Mutations in a minibinder against a Parcubacteria dihydrofolate reductase

An exposed β-strand poses a double chemical problem: its backbone needs hydrogen-bond partners in register, while its mixed nonpolar and charged side chains need compatible neighbours. The site on this dihydrofolate reductase, from the Parcubacteria group, was of that kind. All structures and binding effects described here were computed, and none was measured.

Target sequence: MPIEIIAAVADGGAIGHKGRMPWDRIPRDLTHFKEITMGQTIVMGYTTLVSIGRELSGRNVLALTRDPSKLASFPWCKATTKDVILEMAKTERIIIAGGEATYLEFLRYATIAHITRIRKYFAGDTYFPELPLSEWHLESSQFWDKGDKNPYPIEFETWFRRRNLHEENATI

Starting binder, 70 residues: MARRRRTYRQYRLSVEARGPDGETAVLRFDREREFSTLEEAREGREEILRAAYEAGYPSDLIPVTIERLR

Here is the predicted structure of the unmutated complex.
């Protein structure tokens, strides 16, 4: 199982604004994130690590940085690089959790994307790179209208990379 | 003009509704439908959501799932 992506994306594509998520806390999405990532290796950029600001228990958190001293305030987190992650992905599931630069760096290697659509526009300064529809198909979507656990309508989408006939002999 | 090939169903829409106290609710709409395209499945979702709103169901009791069929 190679590399997977997990992201929460507003209408218009925003994923961040001034180093923070643009939207208010969404408990249903936090639970969904935990369910997808529990027991897994998660890779993120330094800005995303700072934005989360706490240990994600039960997950192996790796930060993309060439300067491990930046992680002094995050003792649960280890520094890594792209090449190390690509080697690890040969034998284990790796989940890329943002931000924008990290998604851009790993998208071409990913085969599954877990996208939460937050069905409201928010202004942002960082954006999720669109999944090219020629290369990806929607496997499933679960819609929740706004309620106590999500102050906006949301969708949990699972996207699979389309199999290429000359690369793999996939049957569908 | 018309679609030349709709006959192959590709998406299933399903609903897991509960009553106001968390128990299984009596639904007045189909819980499961199949469609040829994602766009058609999304239109079916809008129909279900509209029917649920008109029937007074709380929004967080009606998650609607679309999934790709084999």
């Amino acid at each position: 199982m190679p590399i997977e992506i997990i992201a929460a994306v507003a209408d218009g594509g925003a994923i961040g604004h001034k180093g923070r998520m643009p939207w208010d806390r969404i408990p249903r999405d936090l639970t969904h994130f935990k369910e997808i990532t529990m027991g897994q290796t998660i890779v993120m950029g330094y800005t995303t690590l700072v934005s989360i600001g706490r240990e994600l228990s039960g997950r192996n958190v790796l930060a993309l940085t060439r300067d491990p001293s930046k992680l002094a305030s995050f003792p649960w987190c280890k520094a890594t690089t792209k090449d190390v992650i690509l080697e690890m992905a040969k034998t284990e599931r790796i989940i890329i959790a943002g931000g924008e630069a990290t998604y851009l760096e790993f998208l071409r290697y990913a085969t599954i994307a877990h996208i939460t659509r937050i069905r409201k526009y928010f202004a942002g300064d960082t954006y999720f790179p669109e999944l090219p529809l020629s290369e990806w198909h929607l496997e499933s979507s679960q819609f929740w209208d706004k309620g106590d656990k999500n102050p906006y309508p949301i969708e949990f989408e699972t996207w699979f990379r389309r199999r290429n006939l000359h690369e793999e002999n996939a049957t569908i | 003009m018309a679609r030349r090939r709709r006959t192959y169903r590709q998406y299933r829409l399903s609903v897991e509704a509960r009553g106001p106290d968390g128990e299984t609710a009596v639904l007045r709409f189909d819980r499961e439908r199949e469609f040829s395209t994602l766009e058609e499945a999304r239109e079916g979702r809008e129909e279900i959501l509209r029917a649920a709103y008109e029937a007074g169901y709380p929004s967080d009791l009606i998650p609607v799932t679309i999934e790709r069929l084999r």

The binder's third strand paired with the target, Val64, Ile66 and Arg68 making backbone hydrogen bonds to target Phe143, Ser141 and Glu139, respectively. Each candidate was made by mutating the incumbent, the best binder so far, and was compared with it.

The first candidate changed Asp60 to Ile, removing a negative charge from a loop near target Asp148. The mutation was expected to weaken the complex greatly, and no reliable binding geometry emerged. Relief of like-charge repulsion could not explain this; perhaps the loop needed a small polar residue to keep its shape.

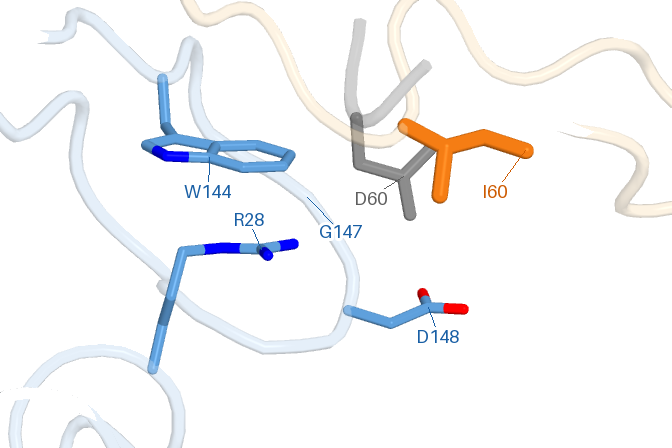
Asp60 to Ile, overlaid on the earlier pose near target Trp144, Gly147 and Asp148, with the old side chain gray, the new one orange and target residues blue. In every panel, a dashed line is a polar contact in that particular model; a bond that most other predictions lack is treated as absent in the text.

The next candidate combined Arg45 to Phe, Pro63 to Gly and Ile66 to Leu. Arg45, in the second helix, had lain against target Phe143 and formed a salt bridge with target Glu155. Loop residue Pro63 had touched target Gln142 and Trp144, and Ile66 had paired with target Ser141. Predicted binding fell sharply, and the binder could not be placed with confidence. A lost ion pair or a looser loop could have contributed.

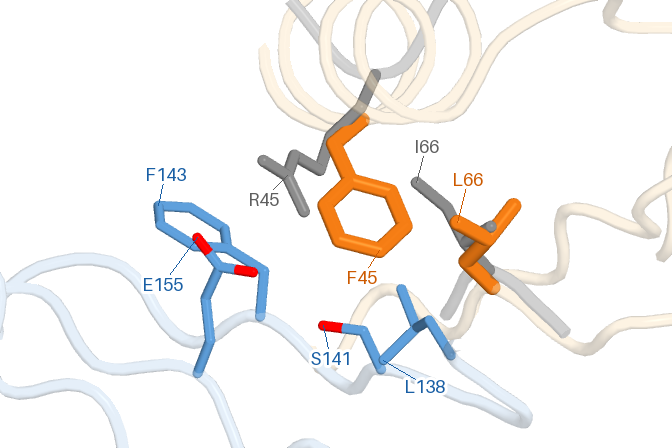
Arg45 to Phe and Ile66 to Leu, with target Ser141, Phe143 and Glu155.

Arg42 to Leu, Leu61 to Met and Pro63 to Thr came together. Helical Arg42 had grazed target Leu138 and Glu157, loop residue Leu61 had lacked a steady partner, and Pro63 had met target Gln142 and Trp144. The set was a large setback for modelled binding and gave no dependable complex. Loss of proline's rigidity was again a possible, unisolated cause.

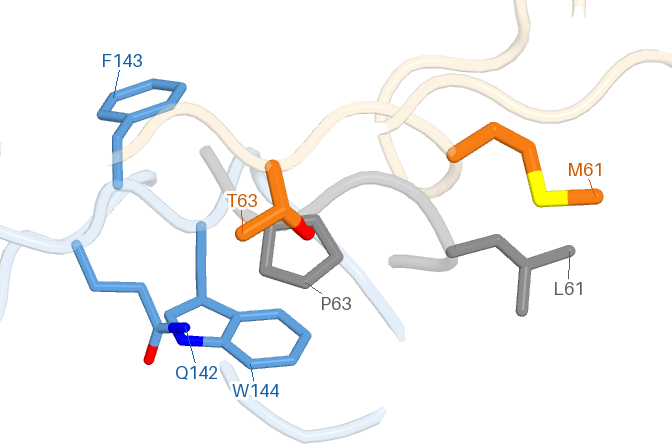
Pro63 to Thr and Leu61 to Met, with target Gln142, Phe143 and Trp144.

Thr65 to Glu altered a third-strand residue that had lightly touched target Ser141 and Gln142. This binder was a far weaker predicted hit than the incumbent, and its placement was uncertain. Because β-branched threonine favors extended backbone, its value may have lain in shaping the strand.

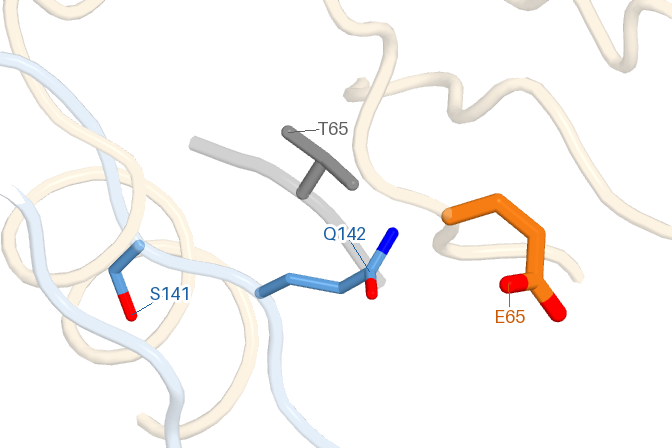
Thr65 to Glu, overlaid on the earlier pose beside target Ser141 and Gln142.

Leu38 to Lys put a charge where the second helix had rested against target Leu138. The computed complex appeared much less stable than the incumbent's, with no trustworthy contacts. Lysine probably suited this nonpolar spot poorly, since shielding a charge from water is costly.

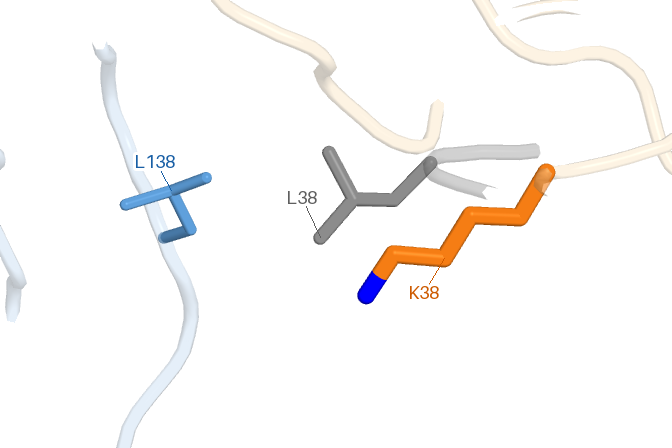
Leu38 to Lys, overlaid on the earlier pose beside target Leu138.

Another candidate carried Leu38 to Val, Arg45 to Lys and Arg68 to Gln. On the target, Leu38 had touched Leu138, Arg45 had engaged Phe143 and Glu155, and Arg68 had lain along His137 and Glu139. Together the mutations greatly weakened predicted binding and left the arrangement unresolved. The shorter side chains may have failed to reach their partners.

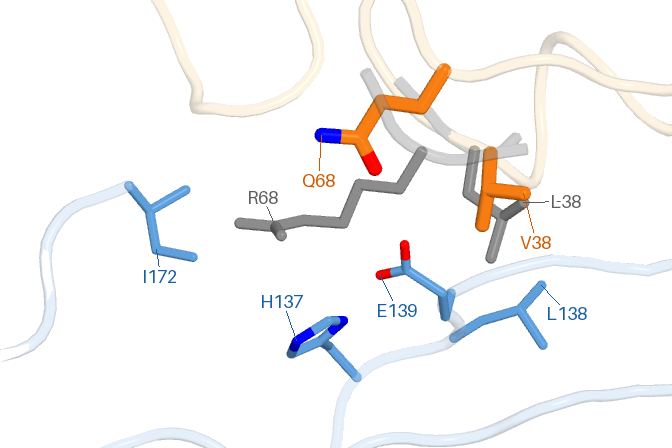
Arg68 to Gln and Leu38 to Val, overlaid on the earlier pose near target His137, Leu138 and Glu139.

Arg45 to Asn, made alone, replaced the partner of target Phe143 and Glu155. It was expected to weaken the complex severely, and no credible docking resulted. This implicated arginine itself, probably because short, neutral asparagine could neither cover the ring nor form the salt bridge.

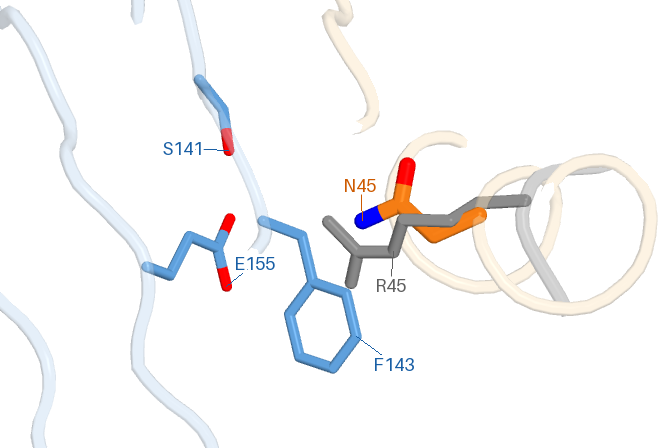
Arg45 to Asn, with target Ser141, Phe143 and Glu155.

Arg45 to Lys was next joined by Asp60 to Ala and Ile66 to Val, at positions beside target Phe143 and Glu155, Asp148, and Ser141, respectively. Computed binding was far down, with no settled geometry. Positive charge at position 45 was insufficient in this combination, perhaps because lysine lacks arginine's flat guanidinium group, although the other mutations could have been responsible.

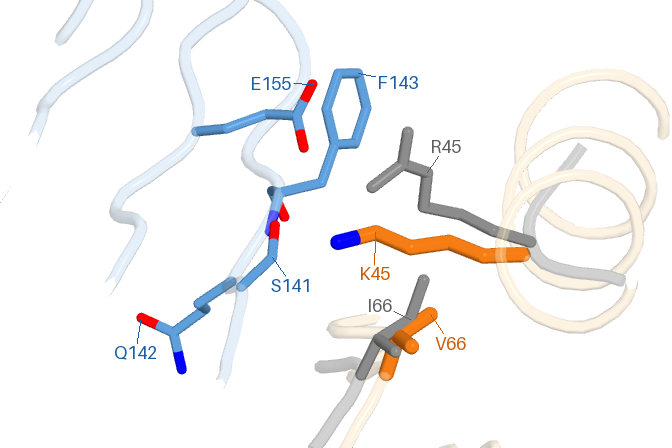
Arg45 to Lys and Ile66 to Val, overlaid on the earlier pose near target Ser141, Phe143 and Glu155.

Ile66 to Phe, Glu67 to Asp and Arg68 to Lys changed consecutive strand residues. The outer two had paired with target Ser141 and Glu139, while Glu67 had brushed target Glu139 and Ser140. The trio was a major setback for predicted binding and yielded no convincing complex. Backbone bonds require no particular side chain, so altered packing or aspartate's low strand propensity may have mattered.

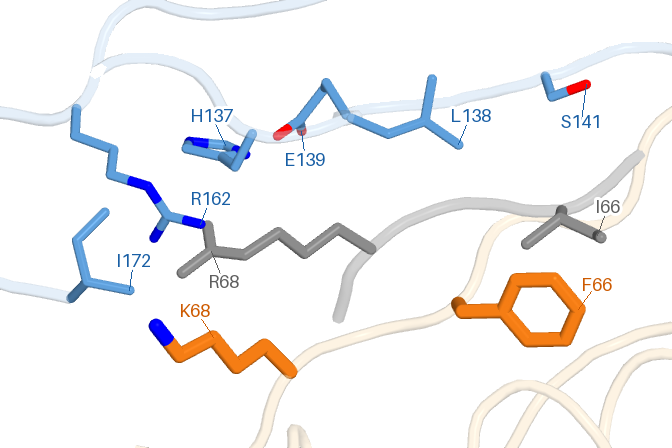
Arg68 to Lys and Ile66 to Phe, overlaid on the earlier pose near target His137, Glu139 and Ser141.

Arg45 to Glu, Leu49 to Phe and Arg68 to Lys changed both helical residues touching target Phe143 and the strand residue beside target His137 and Glu139. This binder was modelled as a much weaker hit than the incumbent, without a reliable orientation. Repulsion between Glu45 and target Glu155 was a plausible cause, but the individual effects were inseparable.

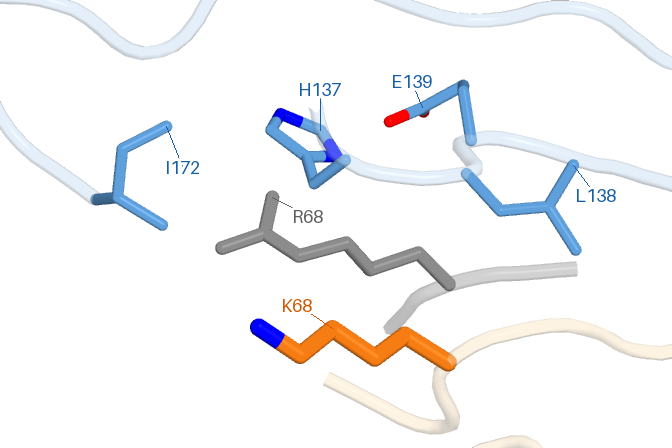
Arg68 to Lys, overlaid on the earlier pose near target His137, Leu138 and Glu139.

Thr65 to Arg placed a long cation where threonine had skimmed target Ser141 and Gln142. The predicted complex appeared far less stable than the incumbent's, and its contacts were indeterminate. Opposite charges had now fared alike here, suggesting that threonine's compact, branched shape was what counted.

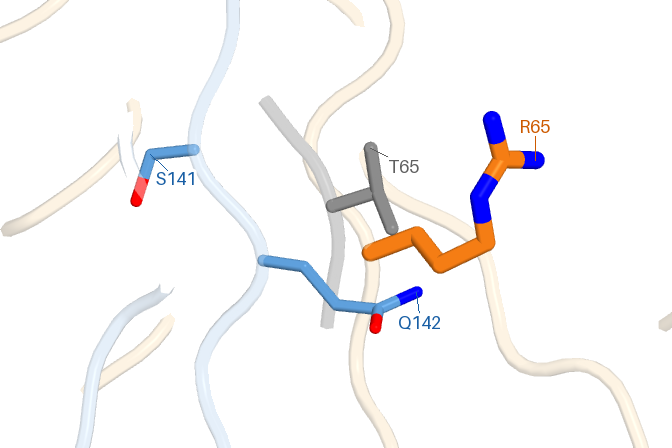
Thr65 to Arg, overlaid on the earlier pose beside target Ser141 and Gln142.

Ser59 to Asp changed a loop residue that had touched target Asp145 and hydrogen-bonded to the backbone of target Lys146. The mutation weakened predicted binding, though less drastically than the preceding ones. Asp59 lost the hydrogen bond and only grazed Asp145, probably because a hydroxyl donor had become a carboxylate facing another acid. The starting design remained the incumbent.

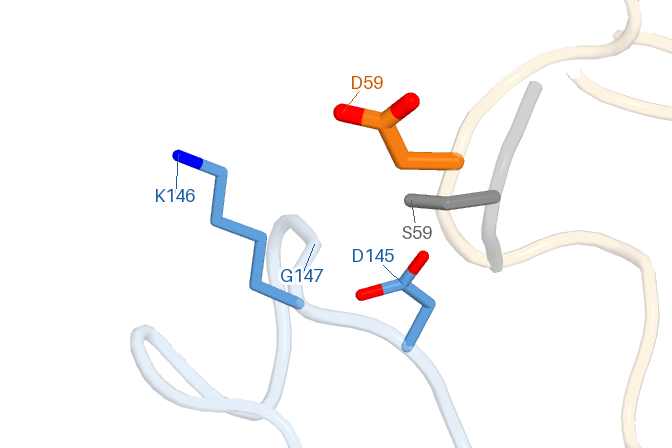
Ser59 to Asp, with target Asp145, Lys146 and Gly147.

Tyr11 to Trp enlarged a first-strand residue that had scarcely reached target Leu138. It was expected to strengthen the complex, and this candidate became the incumbent. Trp11 rested against Leu138, suggesting that the broader indole covered this nonpolar side chain better. Elsewhere, binder Glu67 settled against target Ser140, and binder Asp60 no longer lay close to target Asp148.

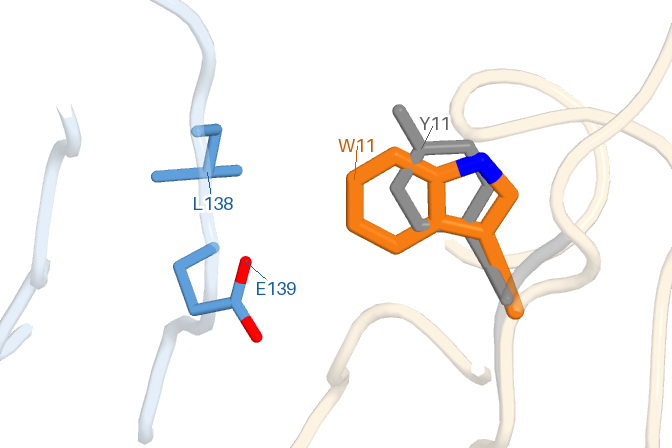
Tyr11 to Trp, with target Leu138 and Glu139.

With Trp11 retained, a candidate added Leu49 to Phe, Glu67 to Lys and Leu69 to Ile. Leu49 had touched target Phe143, Glu67 had touched target Ser140, and loop residue Leu69 had lacked a persistent contact. Predicted binding was up, and all three mutations were carried forward. Phe49 contacted target Asp145 as well as Phe143, Lys67 stayed against Ser140, and Ile69 still had no steady partner. Broader aromatic packing or a more favorable charge near target Glu139 could have helped, but neither was isolated. Phe49 had also appeared alongside Glu45 and Lys68, so that earlier loss probably reflected its context.

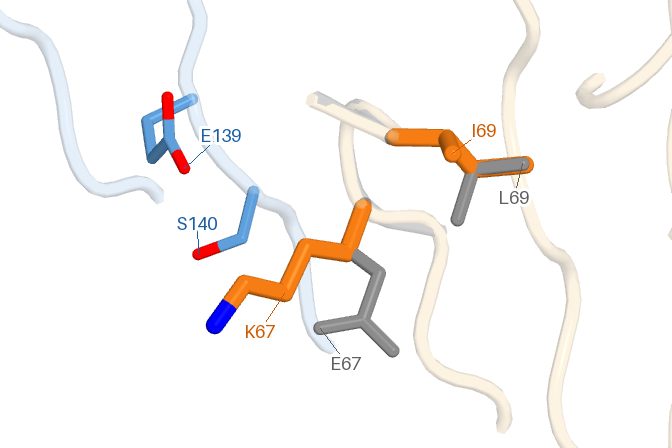
Glu67 to Lys and Leu69 to Ile, with target Glu139 and Ser140.

Val15 to Leu altered a first-strand residue with no lasting target contact. Introduced into the new incumbent, it was a large setback for computed binding and was not kept. Leu15 likewise made no steady contact, but binder Glu16 lost a hydrogen bond to target Gln142, and binder Arg18 came away from target Trp144. The larger side chain may have disturbed the binder's own packing and shifted the adjoining loop.

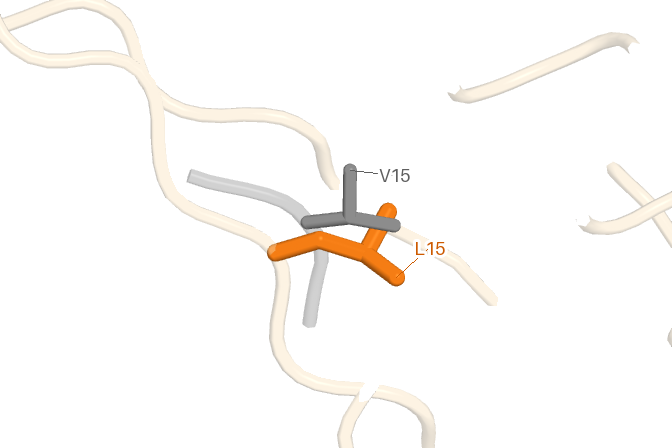
Val15 to Leu, with no target residue near enough to be drawn.

The best design overall carried Tyr11 to Trp, Leu49 to Phe, Glu67 to Lys and Leu69 to Ile. It was predicted to bind far better than the starting design, through a confidently modelled interface.

Final binder: MARRRRTYRQWRLSVEARGPDGETAVLRFDREREFSTLEEAREGREEIFRAAYEAGYPSDLIPVTIKRIR

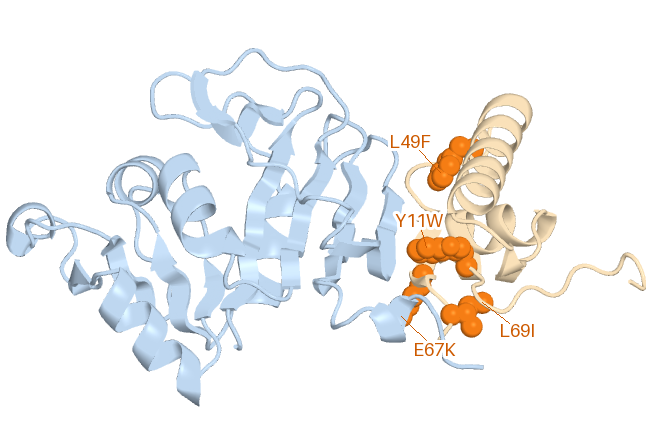
The whole final complex, with the target pale blue, the binder pale orange and side chains that differ from the start as orange spheres.

The predictions favored a binder whose positions 64, 66 and 68 paired with the target strand, with threonine at 65 hydrogen-bonding to target Gln142 and arginine at 68 lying against target His137 and Glu139. They favored nonpolar cover for target Leu138 from Trp11 and Leu38, and arginine at 45 to engage both target Phe143 and Glu155. Phenylalanine at 49 and lysine at 67 were supported as part of a combination. A small hydroxyl side chain at 59 suited target Asp145, while valine at 15 appeared to support Glu16 and Arg18 against target Gln142 and Trp144. The predictions argued against lysine at 38, a short neutral residue at 45, an acid at 59, isoleucine at 60, long charged side chains at 65 and added bulk at 15.